Designing an antibody against a bacterial DUF5678 domain

This site poses a problem of mixed chemistry. Lysines and acidic residues lie among aromatic and aliphatic side chains, across helices and loops, so a binder must accommodate charged, polar and greasy surfaces together.

The target, a DUF5678 domain-containing protein: MFLGTFAMSNQIEKIKEIKRKYEKDWLAIDNVVAVGVGRTSDGSIGLIVSVKENAGKIRKQIPSKINGIVIEVQETGEIKAL

The starting antibody Fv: VH: EVQLVESGGGLVQPGGSLRLSCAASGFTSSDNDFHWVRQAPGKGLEWVASIDPKDGDTYYADSVKGRFTISADTSKNTAYLQMNSLRAEDTAVYYCARQADDDDDVDDNTMAYWGQGTLVTVSS VL: DIQMTQSPSSLSASVGDRVTITCRASQSIIMYLAWYQQKPGKAPKLLIYSIDYLLSGVPSRFSGSRSGTDFTLTISSLQPEDFATYYCQQLYGESYSVTFGQGTKVEIK

Co-folded model of the target and the binder:
């Protein structure tokens, strides 16, 4: 029995709520290609906003934290939308 | 317990200069954005300038561009607003505001913390 | 180049009333809408960030919502301490254009 499993489940529910609310808005930003759940640079589980280029400018357009959940912009290079 | 304290306001003639300071204390991070927001007597809030201390990027409202310069000293956790070529319409209370700290739950693109303001009066 | 049109400019209300304040963006903004309360002689206070998240310690009678480019602050049952001026604020991306609405003064009827 993992007590940490309950805490991770609570964080994942927050992440899903934020993703559902804002994913379309973030995907509407030029160069944003994906939004997904993932491990951020600080080791926490959060939202990864994948961008083709101009990550520095896009980081200024997307909050880095919402309701305790880290939102991290990552440059993925050349990814084609399908 | 976070705190922002503005200073440097006062009475100045048109065409004059003032330098405002905003000293921050109690924050866990020194690289969060600083903002200056002003409020003319009986009027609403007007954004003036912002600085991102991480890369030194600065941003200005059109009404002050070329006349005002925002800067920061991260070692002192202090922001500054150099105001030159002052005009009567620059008369206002000038607030310093800052993003939430890294360990806050608040969106870091909002002005979570505010000082009490410093009055600048531009009058002949 | 985003304008925030806040309405009404003022309103009179009684304790217990439901109050609604609206900000309309001149073009799409993502989610960078915040609401602030300011009492006379005081600095503004952040109430709501990211459209509808209440800052810790803000009473649950405050709420935010979005419909397209219209953003709404609602006070479900007005209290005496809620008589103040309210501002919306947006930050638009690439140009880093910060804009406040012109404010809504909530007064005692």
């Amino acid at each position: 029995m993992f007590l940490g499993t309950f805490a991770m489940s609570n964080q994942i529910e927050k992440i899903k709520e934020i993703k559902r609310k804002y994913e379309k808005d973030w995907l509407a930003i030029d160069n944003v290609v994906a939004v997904g759940v993932g491990r951020t640079s600080d080791g926490s589980i959060g939202l990864i906003v994948s961008v083709k280029e101009n990550a520095g400018k896009i980081r200024k357009q997307i909050p880095s934290k919402i309701n305790g959940i880290v939102i991290e912009v990552q440059e993925t290079g050349e990814i084609k939308a399908l | 317990e976070v705190q922002l304290v503005e200073s440097g306001g006062g009475l100045v003639q048109p065409g004059g200069s003032l330098r405002l300071s905003c000293a921050a204390s109690g924050f866990t991070s020194s690289d969060n954005d600083f903002h200056w927001v002003r409020q003319a007597p009986g009027k609403g809030l007007e954004w003036v300038a912002s600085i991102d201390p991480k890369d030194g990027d600065t941003y200005y409202a059109d009404s002050v561009k070329g006349r005002f310069t925002i800067s920061a000293d991260t070692s002192k956790n202090t922001a500054y607003l150099q105001m030159n070529s002052l005009r009567a319409e620059d008369t206002a209370v000038y607030y310093c505001a800052r993003q939430a700290d890294d360990d806050d739950d608040v969106d870091d693109n909002t002005m979570a913390y505010w000082g009490q303001g410093t009055l600048v009066t531009v009058s002949s | 180049d985003i304008q925030m049109t806040q309405s009404p400019s003022s309103l009179s209300a009684s304790v217990g009333d439901r109050v609604t304040i609206t900000c309309r963006a001149s073009q799409s903004i993502i989610m960078y809408l915040a609401w602030y309360q300011q009492k006379p002689g005081k600095a503004p206070k952040l109430l709501i960030y990211s459209i509808d998240y209440l800052l810790s310690g803000v009473p649950s009678r405050f709420s935010g919502s979005r419909s397209g480019t219209d953003f709404t602050l609602t006070i479900s049952s007005l209290q005496p301490e809620d008589f103040a001026t309210y501002y919306c604020q947006q930050l638009y991306g690439e140009s880093y254009s910060v804009t406040f609405g012109q404010g809504t003064k909530v007064e005692i009827k």

Residues are numbered sequentially along each chain, and those labelled heavy or light belong to the antibody. All structures and changes in binding are computed, and none has been checked by experiment. Each candidate makes one replacement in the reference, the best design so far, and is compared with it.

1. Q: Heavy Asp102 in CDR-H3 hydrogen-bonds through its backbone to target Lys65. Is heavy D102E predicted to bind better, worse or equivalently? A: Equivalently, so the reference stays. Glu keeps the bond, probably because a backbone contact depends little on side-chain length.

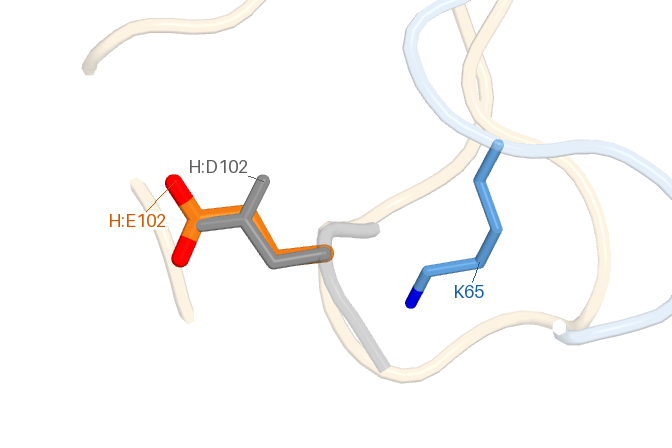
Heavy D102E near target Lys65, with the old side chain gray, the new one orange and target residues blue. In every panel, a dashed line is a polar contact in that particular model; only those that persist from model to model count as bonds in the text.

2. Q: Light Tyr49, in the framework, grazes target Asn67. Does light Y49W leave predicted affinity intact? A: No, it drops, and the replacement is discarded. The complex cannot be modelled with confidence, so poor accommodation of the larger ring is only a guess.

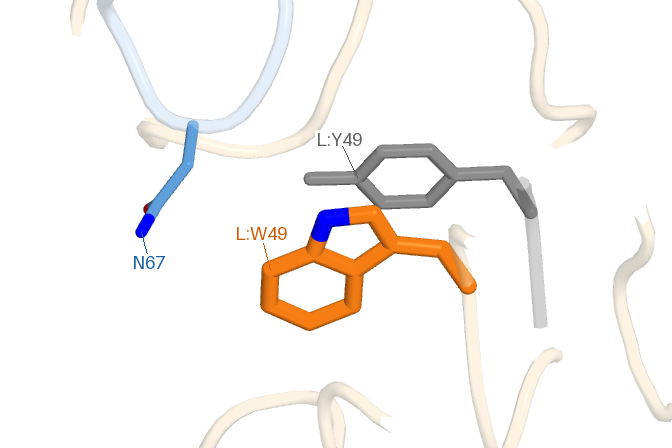
Light Y49W with target Asn67.

3. Q: Light Leu91 in CDR-L3 has no persistent target contact. Which tag fits the prediction for light L91D: better, worse or tie? A: Worse, and the reference stays. No reliable binding arrangement emerges, though a charge may disturb a position suited to hydrophobic packing.

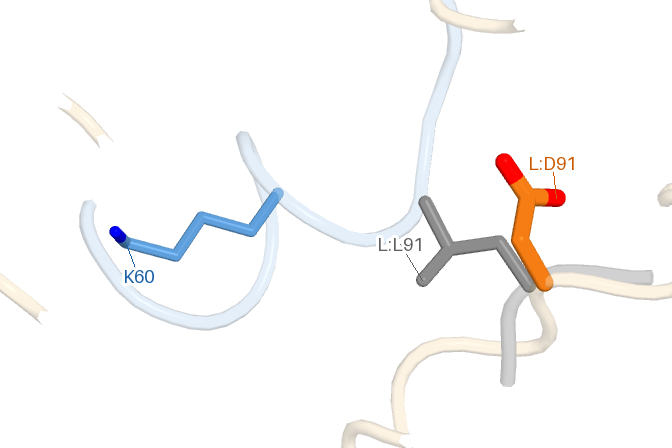
Light L91D with target Lys60.

4. Q: Heavy Asp57 in CDR-H2 forms a salt bridge with target Lys60. How does heavy D57E compare in predicted affinity? A: It matches the reference closely and is not adopted. Glu only brushes Lys60, but its retained negative charge may still attract the lysine.

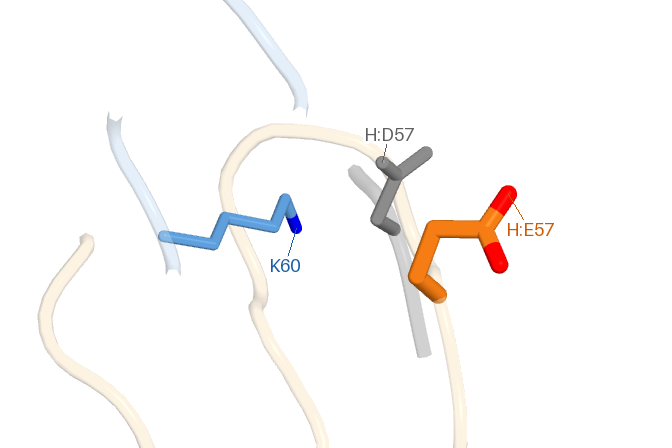
Heavy D57E with target Lys60.

5. Q: Heavy Asp105 in CDR-H3 skims the target loop from Lys65 to Gly68. Does heavy D105Y make the modelled binder less effective? A: No, it is about equally effective, and the reference stays. Tyr rests against target Pro63, while neighbouring heavy residues trade bonds to Lys65 for backbone pairing with Asn67 and Gly68. Gains and losses seem to cancel.

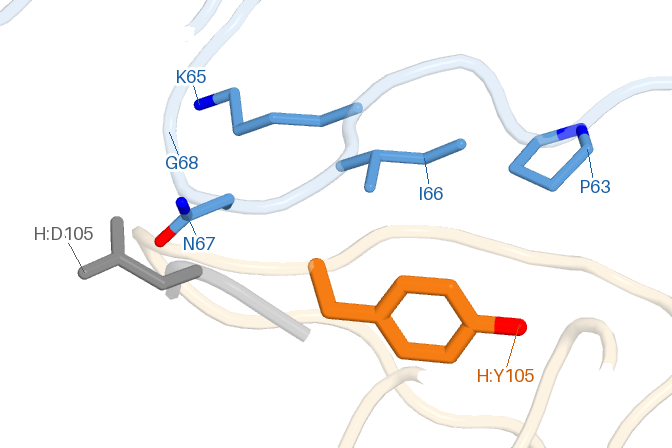
Heavy D105Y with target Pro63 and Lys65 through Gly68.

6. Q: Heavy Tyr59 in CDR-H2 hydrogen-bonds to target Lys60. Is heavy Y59V expected to bind better, worse or equivalently? A: Equivalently, so it is not kept. Val loses the contact, but light Tyr96 now meets target Lys57 and Lys60, perhaps compensating.

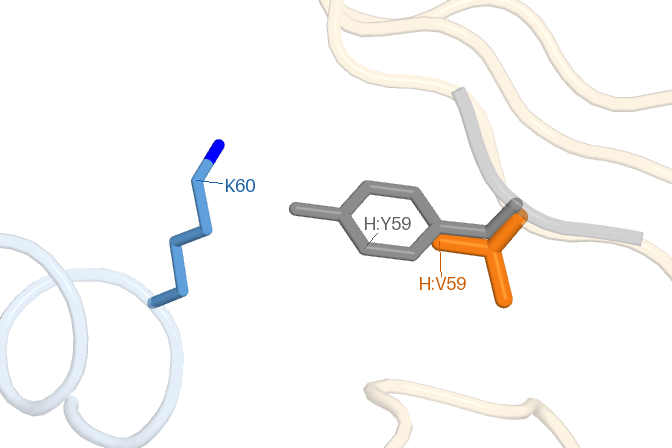
Heavy Y59V with target Lys60.

7. Q: Light Met31 in CDR-L1 lies against target Tyr22. Does predicted affinity survive light M31K? A: Yes, it is about unchanged, and the reference stays. Lys leans on target Gln61 instead, while light Ile30 loses its packing with Asp25 and Ile29. Methionine's contact with Tyr22 appears dispensable.

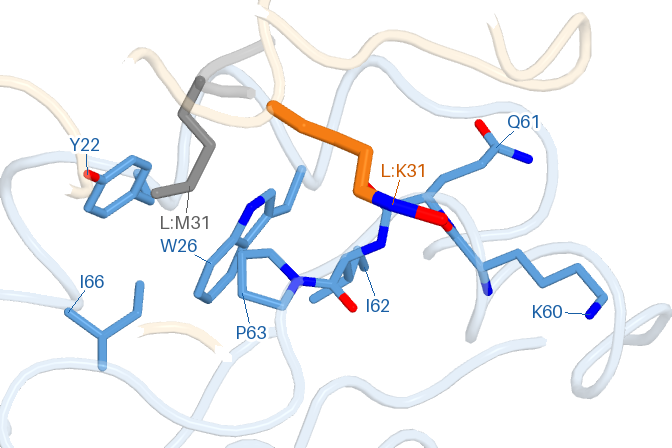
Light M31K with target residues including Tyr22, Trp26 and Gln61.

8. Q: Heavy Asn109 in CDR-H3 lightly touches the target from Lys60 to Pro63. Does heavy N109I earn a prediction of better, worse or tie? A: Better, and it becomes the reference. Ile settles against Pro63, and heavy Asp107 shifts from that proline to target Ile66. A hydrocarbon side chain probably suits the nonpolar proline ring better than an amide does.

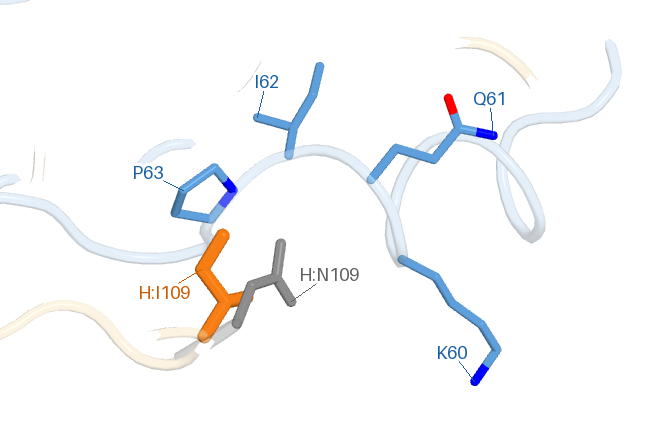
Heavy N109I with target Lys60 through Pro63.

9. Q: Heavy Asp57 now packs against target Lys60 as well as forming its salt bridge. How does heavy D57S compare in computed affinity? A: It falls short of the reference and is dropped. Ser hardly reaches Lys60. Since Glu is tolerated with similarly little contact, the missing charge is the likely cause.

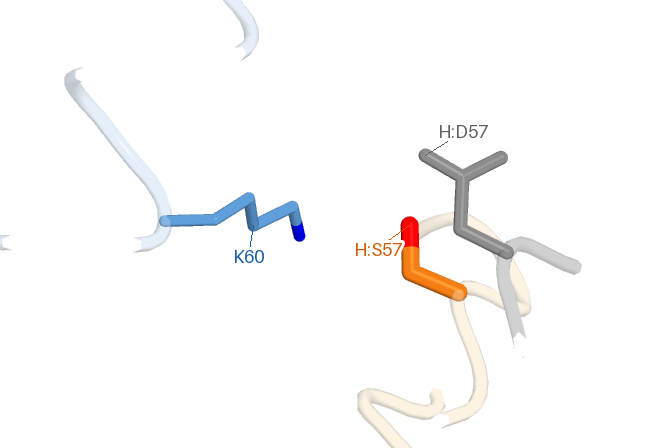
Heavy D57S with target Lys60.

10. Q: Light Ile30 in CDR-L1 only grazes target Asp25 in this reference. Is light I30L predicted to make binding less effective? A: No, it is about the same, and Ile stays. Leu packs against target Asp25 and Ile29 while other contacts come and go, suggesting that either hydrophobic shape serves.

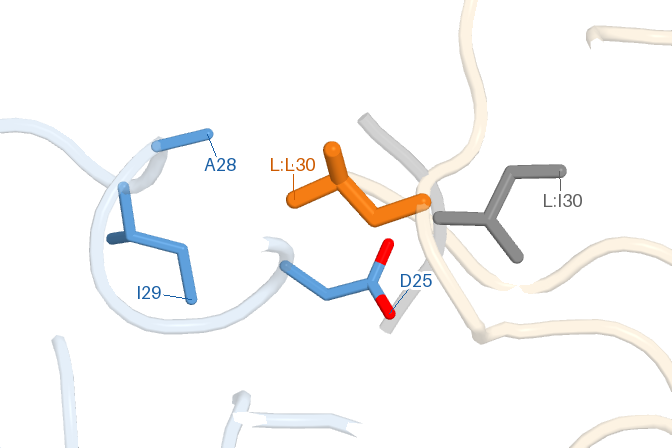
Light I30L with target Asp25, Ala28 and Ile29.

11. Q: Heavy Asp52 in CDR-H2 also forms a salt bridge with target Lys60. Is heavy D52Y a better, worse or equivalent binder in the model? A: Worse, so Asp stays. Tyr makes only glancing contact with Lys60, and small gains elsewhere apparently cannot repay the lost charge pair.

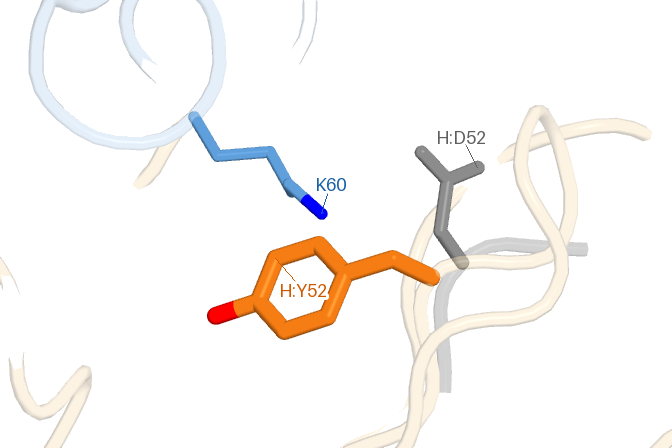
Heavy D52Y with target Lys60.

12. Q: Light Leu91 now brushes target Lys60 and Gln61. Does light L91I leave predicted affinity intact? A: It actually increases, and this candidate becomes the reference. Ile has no lasting target contact, but heavy Asp108 pairs its backbone with that of target Lys65, light Tyr49 hydrogen-bonds to Asn67, and light Tyr53 meets Ile18. The benefit looks indirect, perhaps from hydrophobic support of the loops that Asp at this position cannot give.

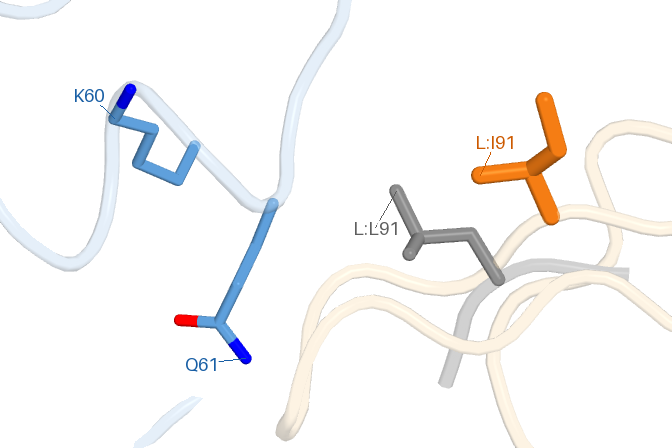
Light L91I with target Lys60 and Gln61.

13. Q: Heavy Asp105 now sits at the fringe of target Lys14, Asn67 and Gly68. Which predicted tag goes to heavy D105S: better, worse or tie? A: Worse, and it is set aside. Ser still skims Asn67 and Gly68, so the contacts explain little. Lost attraction to Lys14 may matter, although uncharged Tyr, with its added packing, is tolerated in an earlier reference.

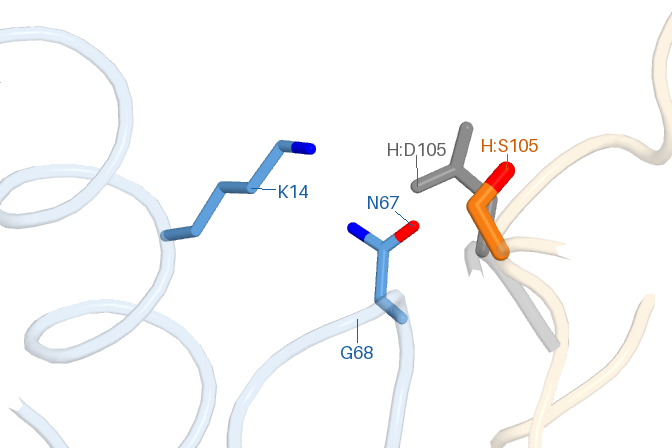
Heavy D105S with target Lys14, Asn67 and Gly68.

14. Q: Light Asp52 in CDR-L2 forms a salt bridge with target Lys21 but lies near the like charge of Glu17. How does light D52Q compare in predicted affinity? A: It falls far short of the reference and is discarded. Gln hydrogen-bonds to both residues and packs against Lys21, while light Ile30 and Tyr32 lose contacts. The salt bridge seems worth much more than relief from the repulsion.

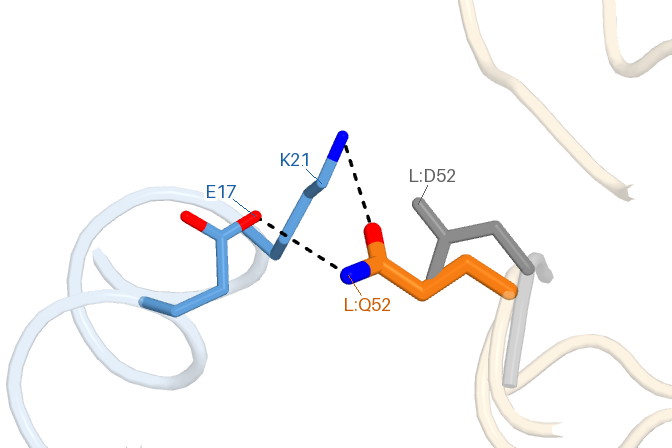
Light D52Q with target Glu17 and Lys21.

15. Q: Light Met31 now has only marginal contact with target Tyr22. Does light M31G make the modelled binder less effective? A: No, far more effective, and it becomes the reference. The Gly backbone hydrogen-bonds to Tyr22, light Ser50 gains a bond to Lys21, and light Asp52 no longer crowds Glu17. Removing the side chain may allow a closer fit than the long Met or Lys permits.

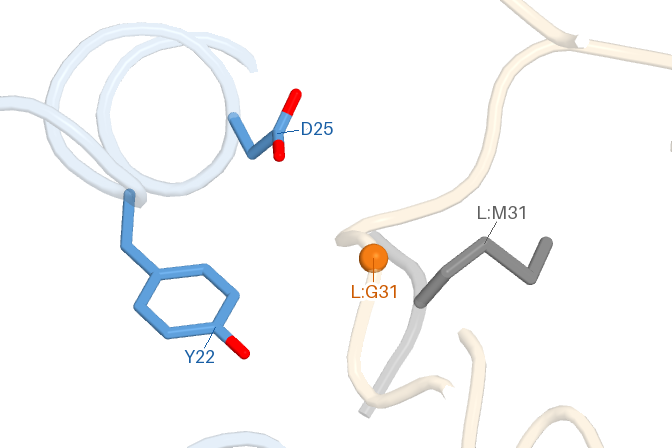
Light M31G with target Tyr22 and Asp25.

16. Q: Heavy Asp101 in CDR-H3 is barely in contact with target Lys65. Is heavy D101E predicted to bind better, worse or equivalently? A: Equivalently, so Asp stays. Glu preserves the charge and adds a backbone hydrogen bond to Lys65, which apparently contributes little.

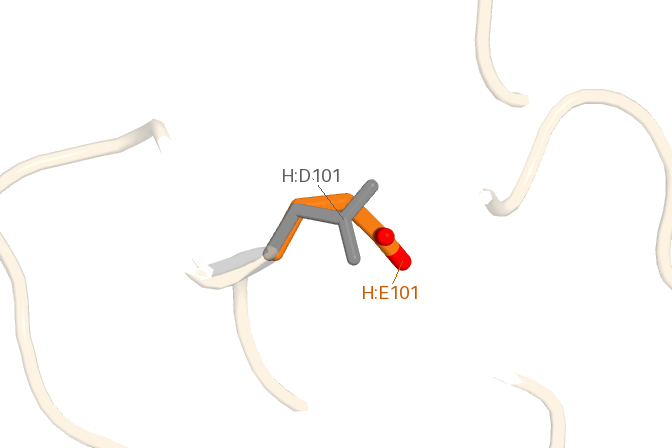
Heavy D101E, with no target residue near enough to be drawn.

17. Q: Light Asp52 retains its salt bridge with target Lys21. Does light D52W leave computed affinity intact? A: No, it drops sharply, and the reference stays. Trp lies against Lys21 and Tyr22, but the salt bridge and light Ser50's bonds to Lys21 disappear. As with Gln, neutral contact seems a poor substitute for charge.

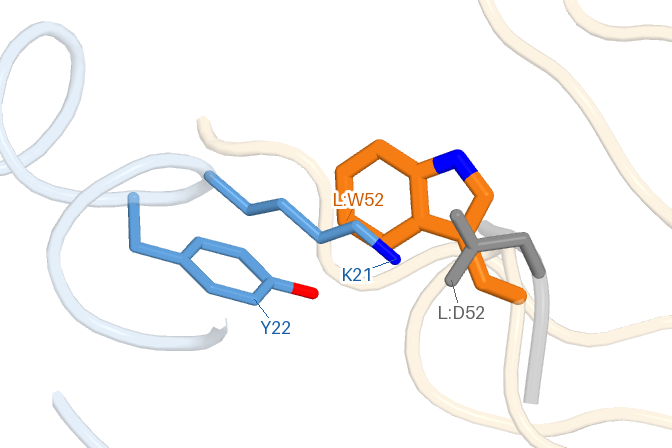
Light D52W with target Lys21 and Tyr22.

The best design carries heavy N109I and light M31G/L91I. It is predicted to bind far better than the start, with a confidently modelled interface.

Its sequence: VH: EVQLVESGGGLVQPGGSLRLSCAASGFTSSDNDFHWVRQAPGKGLEWVASIDPKDGDTYYADSVKGRFTISADTSKNTAYLQMNSLRAEDTAVYYCARQADDDDDVDDITMAYWGQGTLVTVSS VL: DIQMTQSPSSLSASVGDRVTITCRASQSIIGYLAWYQQKPGKAPKLLIYSIDYLLSGVPSRFSGSRSGTDFTLTISSLQPEDFATYYCQQIYGESYSVTFGQGTKVEIK

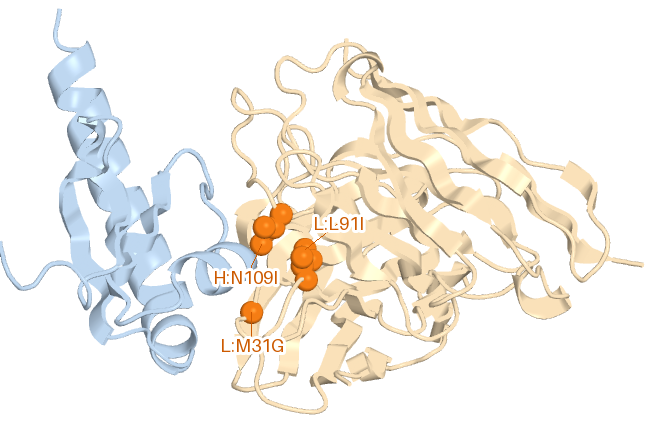
The final complex, with the target pale blue, the binder pale orange and the side chains that differ from the start as orange spheres.

Against this target, the predictions favor acidic partners for Lys21 and Lys60. Light Asp52 meets Lys21, and neutral replacements there cause the largest losses. Heavy Asp52, Asp55 and Asp57 gather around Lys60; position 57 accepts Glu, while position 55 is untested.

They also favor hydrophobic Ile at heavy 109 against target Pro63, Ile at light 91 in an apparently supporting role, and Gly at light 31, whose backbone meets target Tyr22. Light 30 takes Ile or Leu beside target Ile29. Light Tyr32 and Tyr53 supply aromatic packing, and light Arg66 pairs with target Asp25, though none of these is varied here.

The changes to avoid, by these predictions, are removing the charge at light 52, heavy 52 or heavy 57, and placing Ser at heavy 105. Asp at light 91 and Trp at light 49 are also disfavored, although their structures are uncertain.